# Side-chain replacements in a minibinder against CopR

The target is the transcriptional activator protein CopR from Mesorhizobium.

Target sequence: MSNGAVLVVEDETMILLDLESALEEAGFEVVSAGNAADAMALFDADPAKFKALLSDIRLGPGPSGWEIARHVRQANITIPIVYISGDSAGQWGVEGVPNSIMITKPFFLPQVITAISTLLNQQTLLEPPTG

Starting binder sequence: SDKFFYFMHRMSRIYQRIVQNGDADAREEVKEIFEEVAEEDFTENQRKILEQSLEQLLAMVESLQ

Computed backbone of the complex, before any changes:
Amino acid sequence: MSNGAVLVVEDETMILLDLESALEEAGFEVVSAGNAADAMALFDADPAKFKALLSDIRLGPGPSGWEIARHVRQANITIPIVYISGDSAGQWGVEGVPNSIMITKPFFLPQVITAISTLLNQQTLLEPPTG
Amino acid sequence: SDKFFYFMHRMSRIYQRIVQNGDADAREEVKEIFEEVAEEDFTENQRKILEQSLEQLLAMVESLQ
């Protein structure tokens, strides 16, 4: 659990608090942002700190979760990415980064936790065996 | 947190079966999880999240009937 933080991006405070609470109880360190500009600034300040991105797609004015995901993948091409979508599910095939997961609202917290852990496990399986 | 993860994964798989296949047999699995969660030690927040999630699953299963 001390090997990195999940960057959580959500502009609705109540939703952000629910996501933070569930992830923290699952043992993840969480860093949160309310918009894309803050999220990218947090990530760029210390890219190695982050092991996953969990982002709502629609974040109000400015860039969307699509842009955040592409941005973080430039620095870490295998970083786990989970999108949360209210009404953008049809765009995931065109806009989504490879090997990402999309979860529709209203979301089910076990699904969010499982998506992150599944992608982290897939990333680990691609690494050489530790000896 | 390993037991918390276990139940979260288990509930996520039930959710997928309900959404994809309309699996009405999930009701008994959800009831089993309620009983197992009641017997385990969790933090108050963990228990709240697990029970709220289980209630959501039950509501989904009930809507299939």

All structures, and all effects on binding, are computed rather than measured.

## Candidate 1: p.Ser12Ala, p.Thr43Ser and p.Leu57Tyr

In the starting binder, Ser12 in helix 1 touches target Pro110 and Thr114, loop residue Thr43 hydrogen-bonds to target Glu25, and Leu57 in helix 3 meets target Phe108. The prediction for this trio versus the running best: far weaker. No reliable bound arrangement emerges, so the cause cannot be traced.

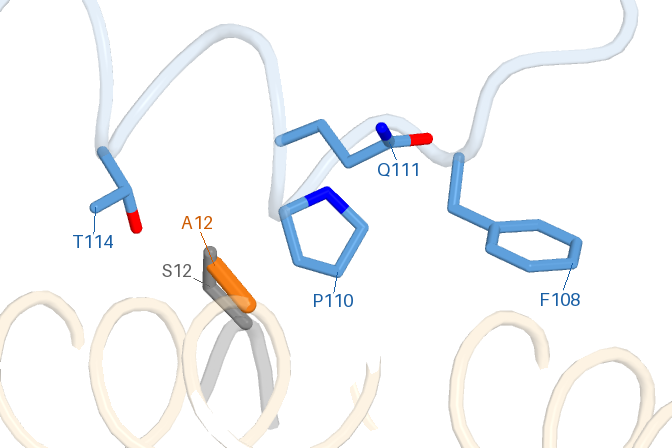
Binder p.Ser12Ala, with the old side chain gray, the new one orange, and target Phe108, Pro110, Gln111 and Thr114 blue. These views use one predicted model apiece and draw its polar contacts as dashes; the text goes by what most predictions agree on, which may be fewer bonds.

## Candidate 2: p.His9Leu, p.Gln46Lys and p.Leu57Trp

Binder His9 in helix 1 hydrogen-bonds to target Ser117, and binder Gln46 in helix 3 to the backbone of target Glu25; binder Leu57 touches target Phe108. Our model suggests that these replacements greatly hinder recognition of the target. The binder cannot be placed with confidence. Lost hydrogen bonds or tryptophan's bulk could be responsible.

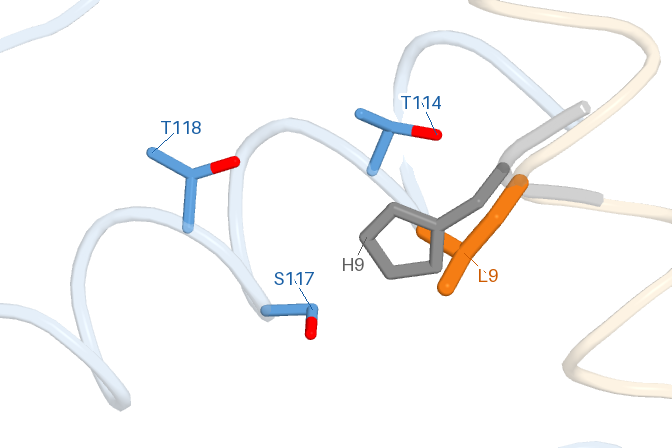
Binder p.His9Leu beside target Thr114, Ser117 and Thr118.

## Candidate 3: p.Phe5Trp, p.Tyr15Glu and p.Asn45His

In binder helix 1, Phe5 rests against target Phe28, Ile113 and Ser117, and Tyr15 against target Phe108 and Gln111. Binder Asn45 in helix 3 hydrogen-bonds to target Glu25. With these replacements, the predicted association seems to deteriorate sharply. The complex is too uncertain to read, though a charged glutamate plausibly suits the target's phenyl ring poorly.

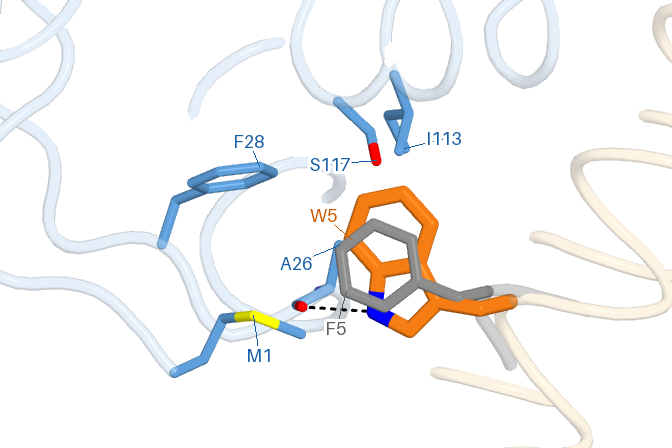
Binder p.Phe5Trp near target Ala26, Phe28, Ile113 and Ser117.

## Candidate 4: p.Met8Leu, p.Ile49Val and p.Gln56Met

Binder Met8 in helix 1 covers target Leu109, Pro110 and Ile113. In binder helix 3, Ile49 touches target Ala22 and Glu25, and Gln56 touches target Phe108. So altered, the binder is predicted to bind much less readily. No dependable structure explains why these modest changes cost so much together. The starting design remains the running best.

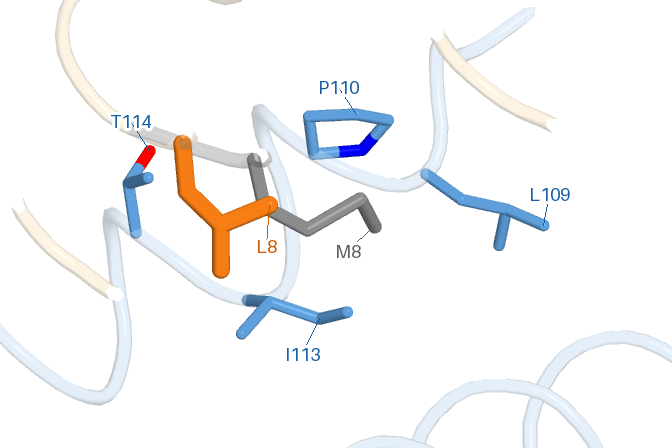
Binder p.Met8Leu beside target Leu109, Pro110, Ile113 and Thr114.

## Candidate 5: p.Gln52Arg

Binder Gln52, in helix 3, has no lasting target contact. Carrying p.Gln52Arg, the binder forms a predicted interaction stronger than that of the running best. The arginine makes a salt bridge with target Asp18. Its reach and positive charge probably outweigh the contacts lost around target Glu25, including the hydrogen bond from binder Thr43. The replacement is kept.

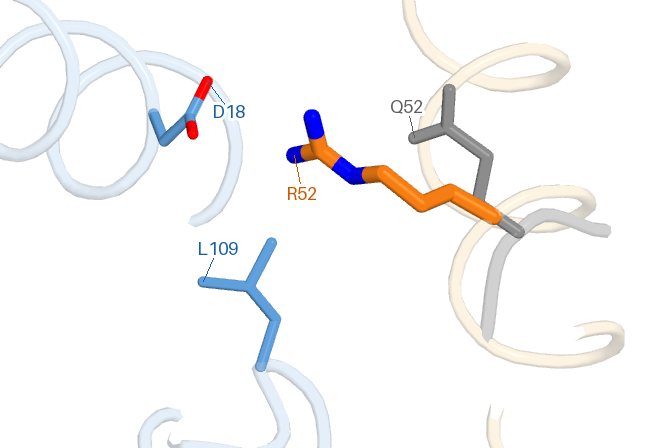
Binder p.Gln52Arg with target Asp18 and Leu109.

## Candidate 6: p.Phe4Leu and p.Leu57Ile

Binder Phe4 in helix 1 lies across target Glu25 and Ala26, and binder Leu57 against target Phe108. This pair versus the running best, as modelled: far weaker. Binder Ile57 retains its partner, but Leu4 reaches only target Ala26, and binder Met8 and Ser12 lose contacts. The aromatic ring may help seat helix 1, although neither replacement is tested alone.

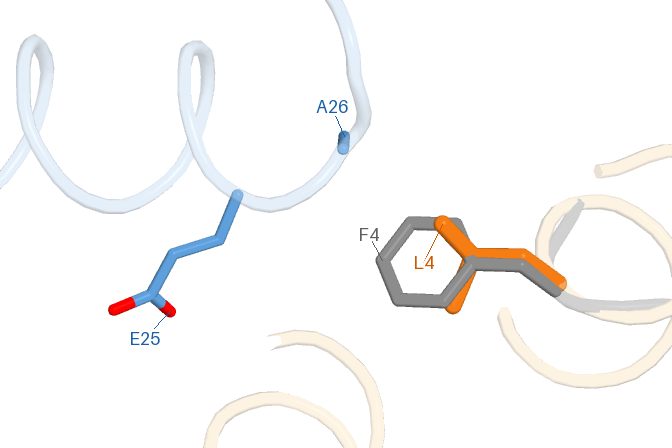
Binder p.Phe4Leu near target Glu25 and Ala26, with the old binder laid onto the new pose.

## Candidate 7: p.Ser53Val and p.Gln56Pro

In binder helix 3, Ser53 touches target Phe108 and Pro110, and Gln56 touches the same phenylalanine. Our model suggests that the pair hinders recognition. The valine adds contact with target Leu109, but the proline holds no steady contact. Lacking a backbone amide hydrogen, proline may also distort the helix.

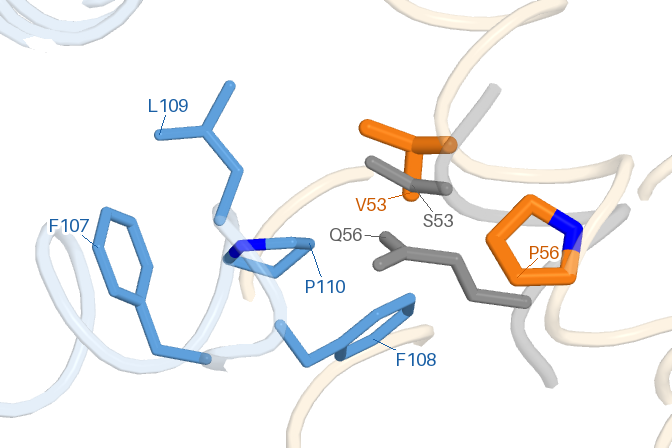
Binder p.Ser53Val and p.Gln56Pro beside target Phe107, Phe108, Leu109 and Pro110.

## Candidate 8: p.Phe5Ile and p.Ile49Phe

In the running best, Phe5 touches target Ile113 and Ser117, while Ile49 touches target Ser21 and Ala22. With these replacements, the modelled association seems to improve. Binder Ile5 shifts to target Ala26, and binder Phe49 keeps the old partners while reaching target Leu109. Binder Thr43 regains its hydrogen bond, though others disappear. The larger ring at binder position 49 may bridge neighboring target surfaces, but either replacement could contribute. Both are carried forward.

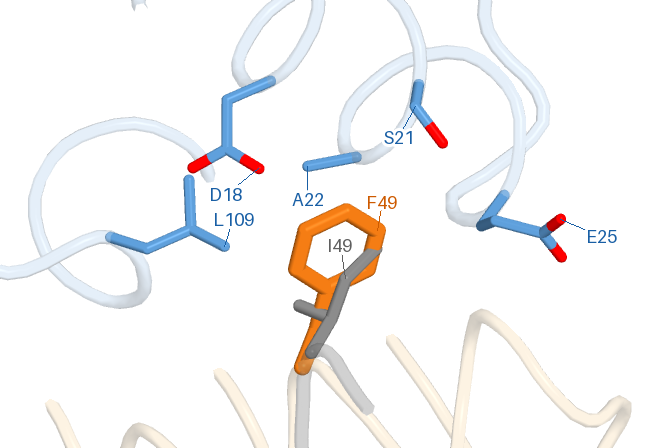
Binder p.Ile49Phe among target Asp18, Ser21, Ala22, Glu25 and Leu109.

## Candidate 9: p.Met8Val, p.His9Leu and p.Gln56Leu

Binder Met8 touches target Pro110 and Ile113, binder His9 touches target Thr114 and hydrogen-bonds to Ser117, and binder Gln56 meets target Phe108. The altered binder is predicted to bind less readily. Its Val8 keeps the same partners, but Leu9 cannot make the hydrogen bond and Leu56 only grazes the target ring. These losses may explain the decline, as may valine's low helix preference.

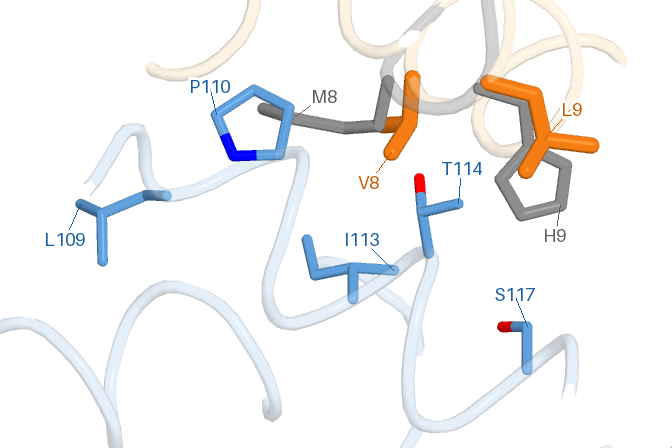
Binder p.Met8Val and p.His9Leu near target Pro110, Ile113, Thr114 and Ser117.

## Candidate 10: p.Ser12Phe, p.Glu28Arg and p.Asn45Lys

Binder Ser12 touches target Pro110 and Thr114, binder Asn45 touches target Glu25, and binder Glu28 in helix 2 has no steady partner on the target. Carrying these replacements, the binder forms a computed interaction stronger than that of the running best.

Binder Phe12 adds target Gln111 to the old contacts, Lys45 stays against target Glu25, and Arg28 remains unengaged. Broader coverage by the ring and a positive charge near the glutamate are both plausible contributors. All three are kept.

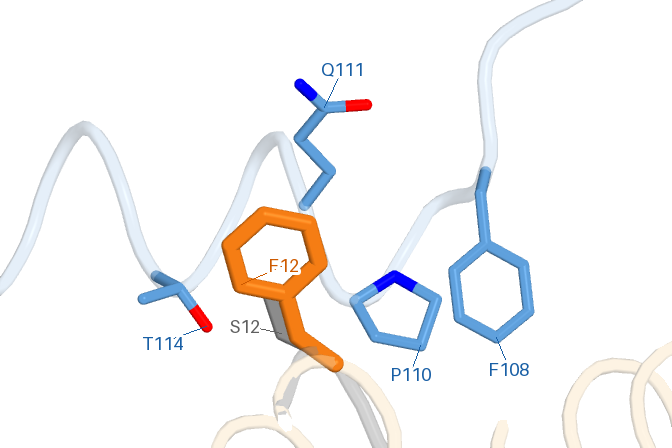
Binder p.Ser12Phe beside target Phe108, Pro110, Gln111 and Thr114.

## Candidate 11: p.His9Val and p.Tyr15Phe

Binder His9 touches target Thr114 and hydrogen-bonds to Ser117; binder Tyr15 leans on target Phe108. The prediction for this pair versus the running best: equivalent. Both new side chains preserve the packing, while the hydrogen bond disappears. That bond and the tyrosine hydroxyl therefore appear dispensable here. Neither replacement is kept.

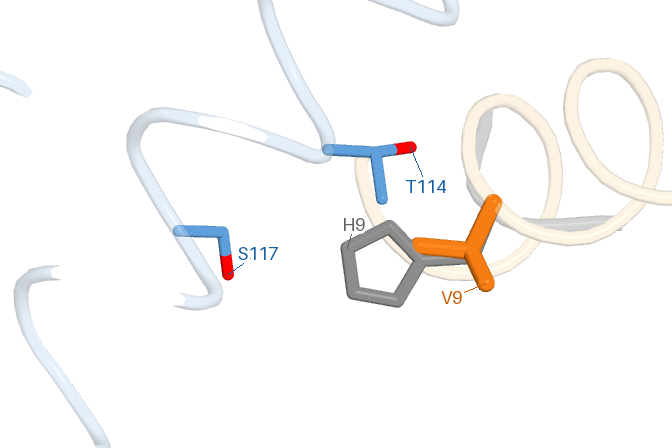
Binder p.His9Val with target Thr114 and Ser117.

## Candidate 12: p.Ala24Ile and p.Glu55Arg

Neither binder Ala24 in helix 2 nor Glu55 in helix 3 consistently touches the target. Our model suggests that replacing them leaves recognition about the same. The new residues also stay out of the interface, which probably explains the indifference. The running best stands.

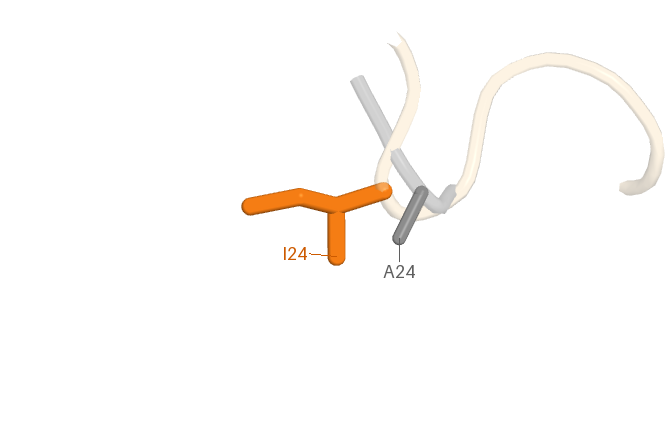
Binder p.Ala24Ile, with the old binder laid onto the new pose and no target residue close enough to draw.

## Candidate 13: p.Phe12Leu and p.Arg52Lys

Binder Phe12 covers target Pro110, Gln111 and Thr114, and binder Arg52 pairs with target Asp18. With these replacements, the predicted association seems to deteriorate greatly. The leucine retains only target Gln111, and the lysine makes no salt bridge. Preserving hydrophobicity and charge is apparently insufficient when shape and reach change, although the two effects cannot be separated.

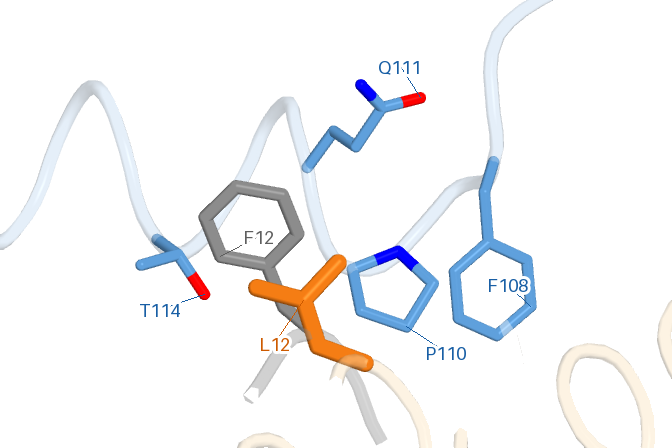
Binder p.Phe12Leu near target Phe108, Pro110, Gln111 and Thr114.

## Candidate 14: p.Met11Ala, p.Glu29Asp and p.Lys31Leu

Binder Met11 in helix 1 touches target Pro110; binder Glu29 and Lys31 in helix 2 lack steady target contacts. With this trio, the binder is predicted to bind more readily. The alanine still touches target Pro110 and the other two remain unengaged, so the contacts do not explain the gain. All three are carried forward.

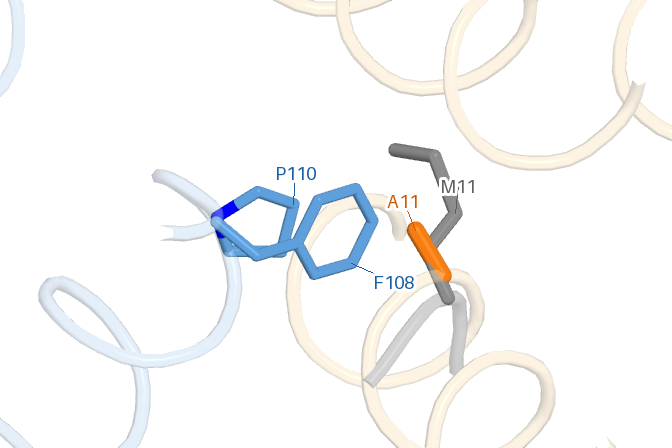
Binder p.Met11Ala beside target Phe108 and Pro110.

## Candidate 15: p.Lys45Arg

Binder Lys45 lies against target Glu25. Carrying p.Lys45Arg, the binder forms a modelled interaction that roughly matches that of the running best. Arginine makes the same contact, suggesting that either long, positive side chain serves here. Lysine stays.

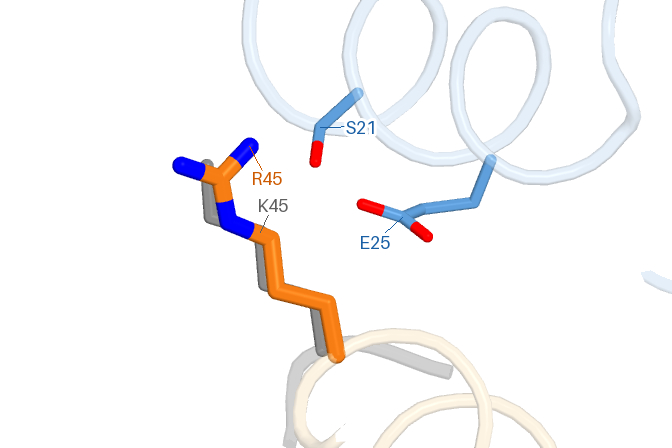
Binder p.Lys45Arg with target Ser21 and Glu25.

## Candidate 16: p.Phe49Tyr

Binder Phe49 touches target Ser21, Ala22, Glu25 and Leu109. Tyrosine versus the running best, as computed: equivalent. It adds hydrogen bonds to target Asp18 and Ser21 and keeps most of the packing. The new bonds may only repay the cost of stripping water from the polar groups. Phenylalanine stays.

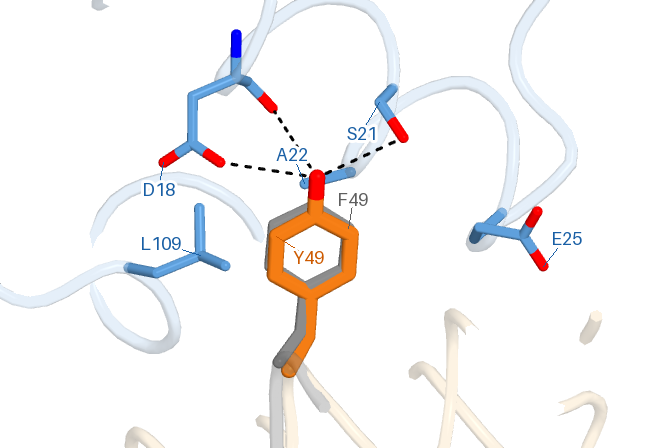
Binder p.Phe49Tyr among target Asp18, Ser21, Ala22, Glu25 and Leu109.

## Candidate 17: p.Thr43His

From its loop, binder Thr43 hydrogen-bonds to target Glu25. Our model suggests that p.Thr43His hinders recognition. Histidine scarcely brushes the glutamate, and the bond is gone. Because this replacement comes alone, it points to the value of threonine's compact, well-placed hydroxyl. Threonine stays.

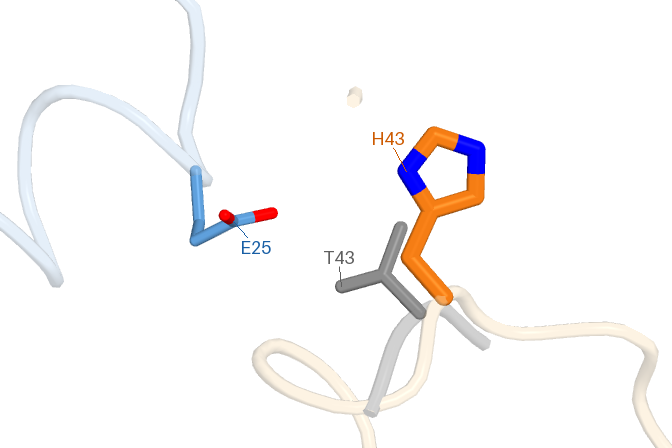
Binder p.Thr43His beside target Glu25.

## Candidate 18: p.Ile5Thr and p.Met8Gln

Binder Ile5 touches target Ala26 and Phe28, and binder Met8 covers target Leu109, Pro110 and Ile113. With these replacements, the computed association seems to deteriorate severely. No trustworthy complex results, plausibly because both put polar groups against a nonpolar surface that offers few hydrogen-bond partners.

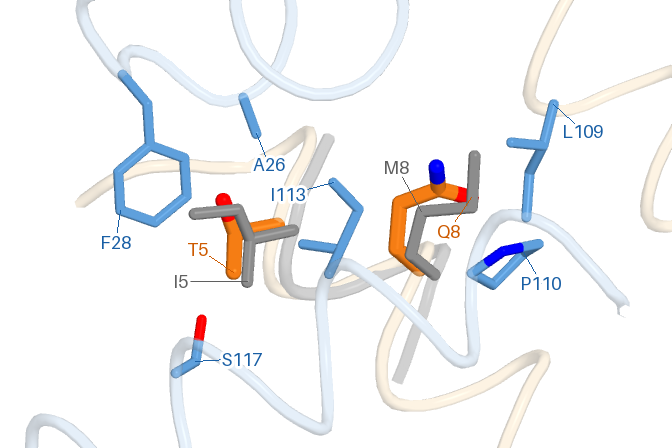
Binder p.Met8Gln and p.Ile5Thr near target Ala26, Phe28, Leu109, Pro110 and Ile113.

## Candidate 19: p.Phe4Leu and p.Phe12Leu

Binder Phe4 rests on target Glu25 and Ala26, and binder Phe12 on target Pro110, Gln111 and Thr114. Bearing both leucines, the binder is predicted to bind far less readily. Its placement is uncertain, but the result fits the idea that leucine cannot cover what these rings cover. Neither replacement is kept.

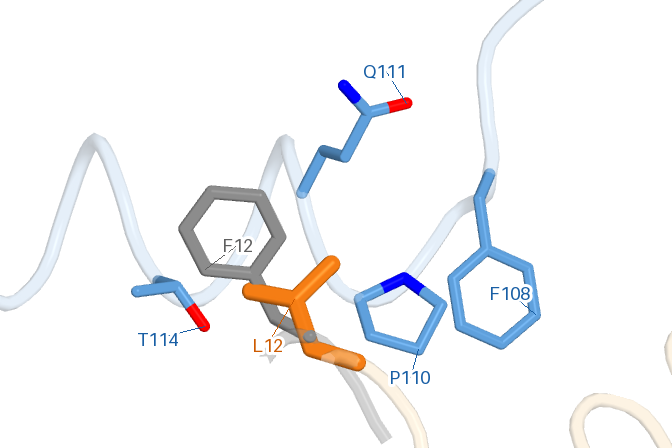
Binder p.Phe12Leu beside target Phe108, Pro110, Gln111 and Thr114.

## The overall best design

Candidate 14 is the overall best, with predicted binding far stronger than at the start. It carries p.Phe5Ile, p.Met11Ala, p.Ser12Phe, p.Glu28Arg, p.Glu29Asp, p.Lys31Leu, p.Asn45Lys, p.Ile49Phe and p.Gln52Arg.

Final binder sequence: SDKFIYFMHRAFRIYQRIVQNGDADARRDVLEIFEEVAEEDFTEKQRKFLERSLEQLLAMVESLQ

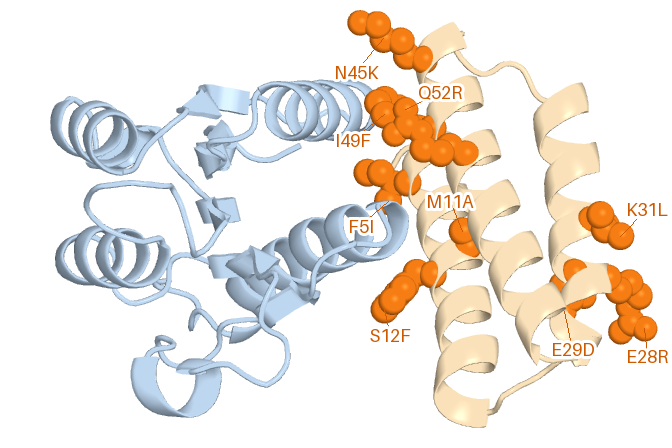
The whole final complex, with the target pale blue, the binder pale orange and side chains that differ from the start as orange spheres.

## What CopR wants from a binder

The predictions favor largely hydrophobic coverage of the target from Phe108 to Thr114. Binder Met8 and Phe12 cover target Pro110 and its neighbors, with a small Ala11 alongside, while binder Tyr15, Ser53, Gln56 and Leu57 surround target Phe108. Along target Ser21 to Phe28, they favor rings at binder positions 4 and 49 and a nonpolar Ile5. Most of these preferences are inferred from grouped replacements.

Single replacements support two polar features: binder Arg52 reaching target Asp18, and binder Thr43 bonding to target Glu25. Binder Gln46 and either lysine or arginine at position 45 also meet that glutamate.

The predictions argue against shrinking the rings at binder positions 4 and 12, making positions 5 and 8 polar, or putting proline in helix 3, and every combination that replaces binder Met8, Gln56 or Leu57 fares worse. Extra hydrogen bonds from binder position 49 bring no clear predicted benefit.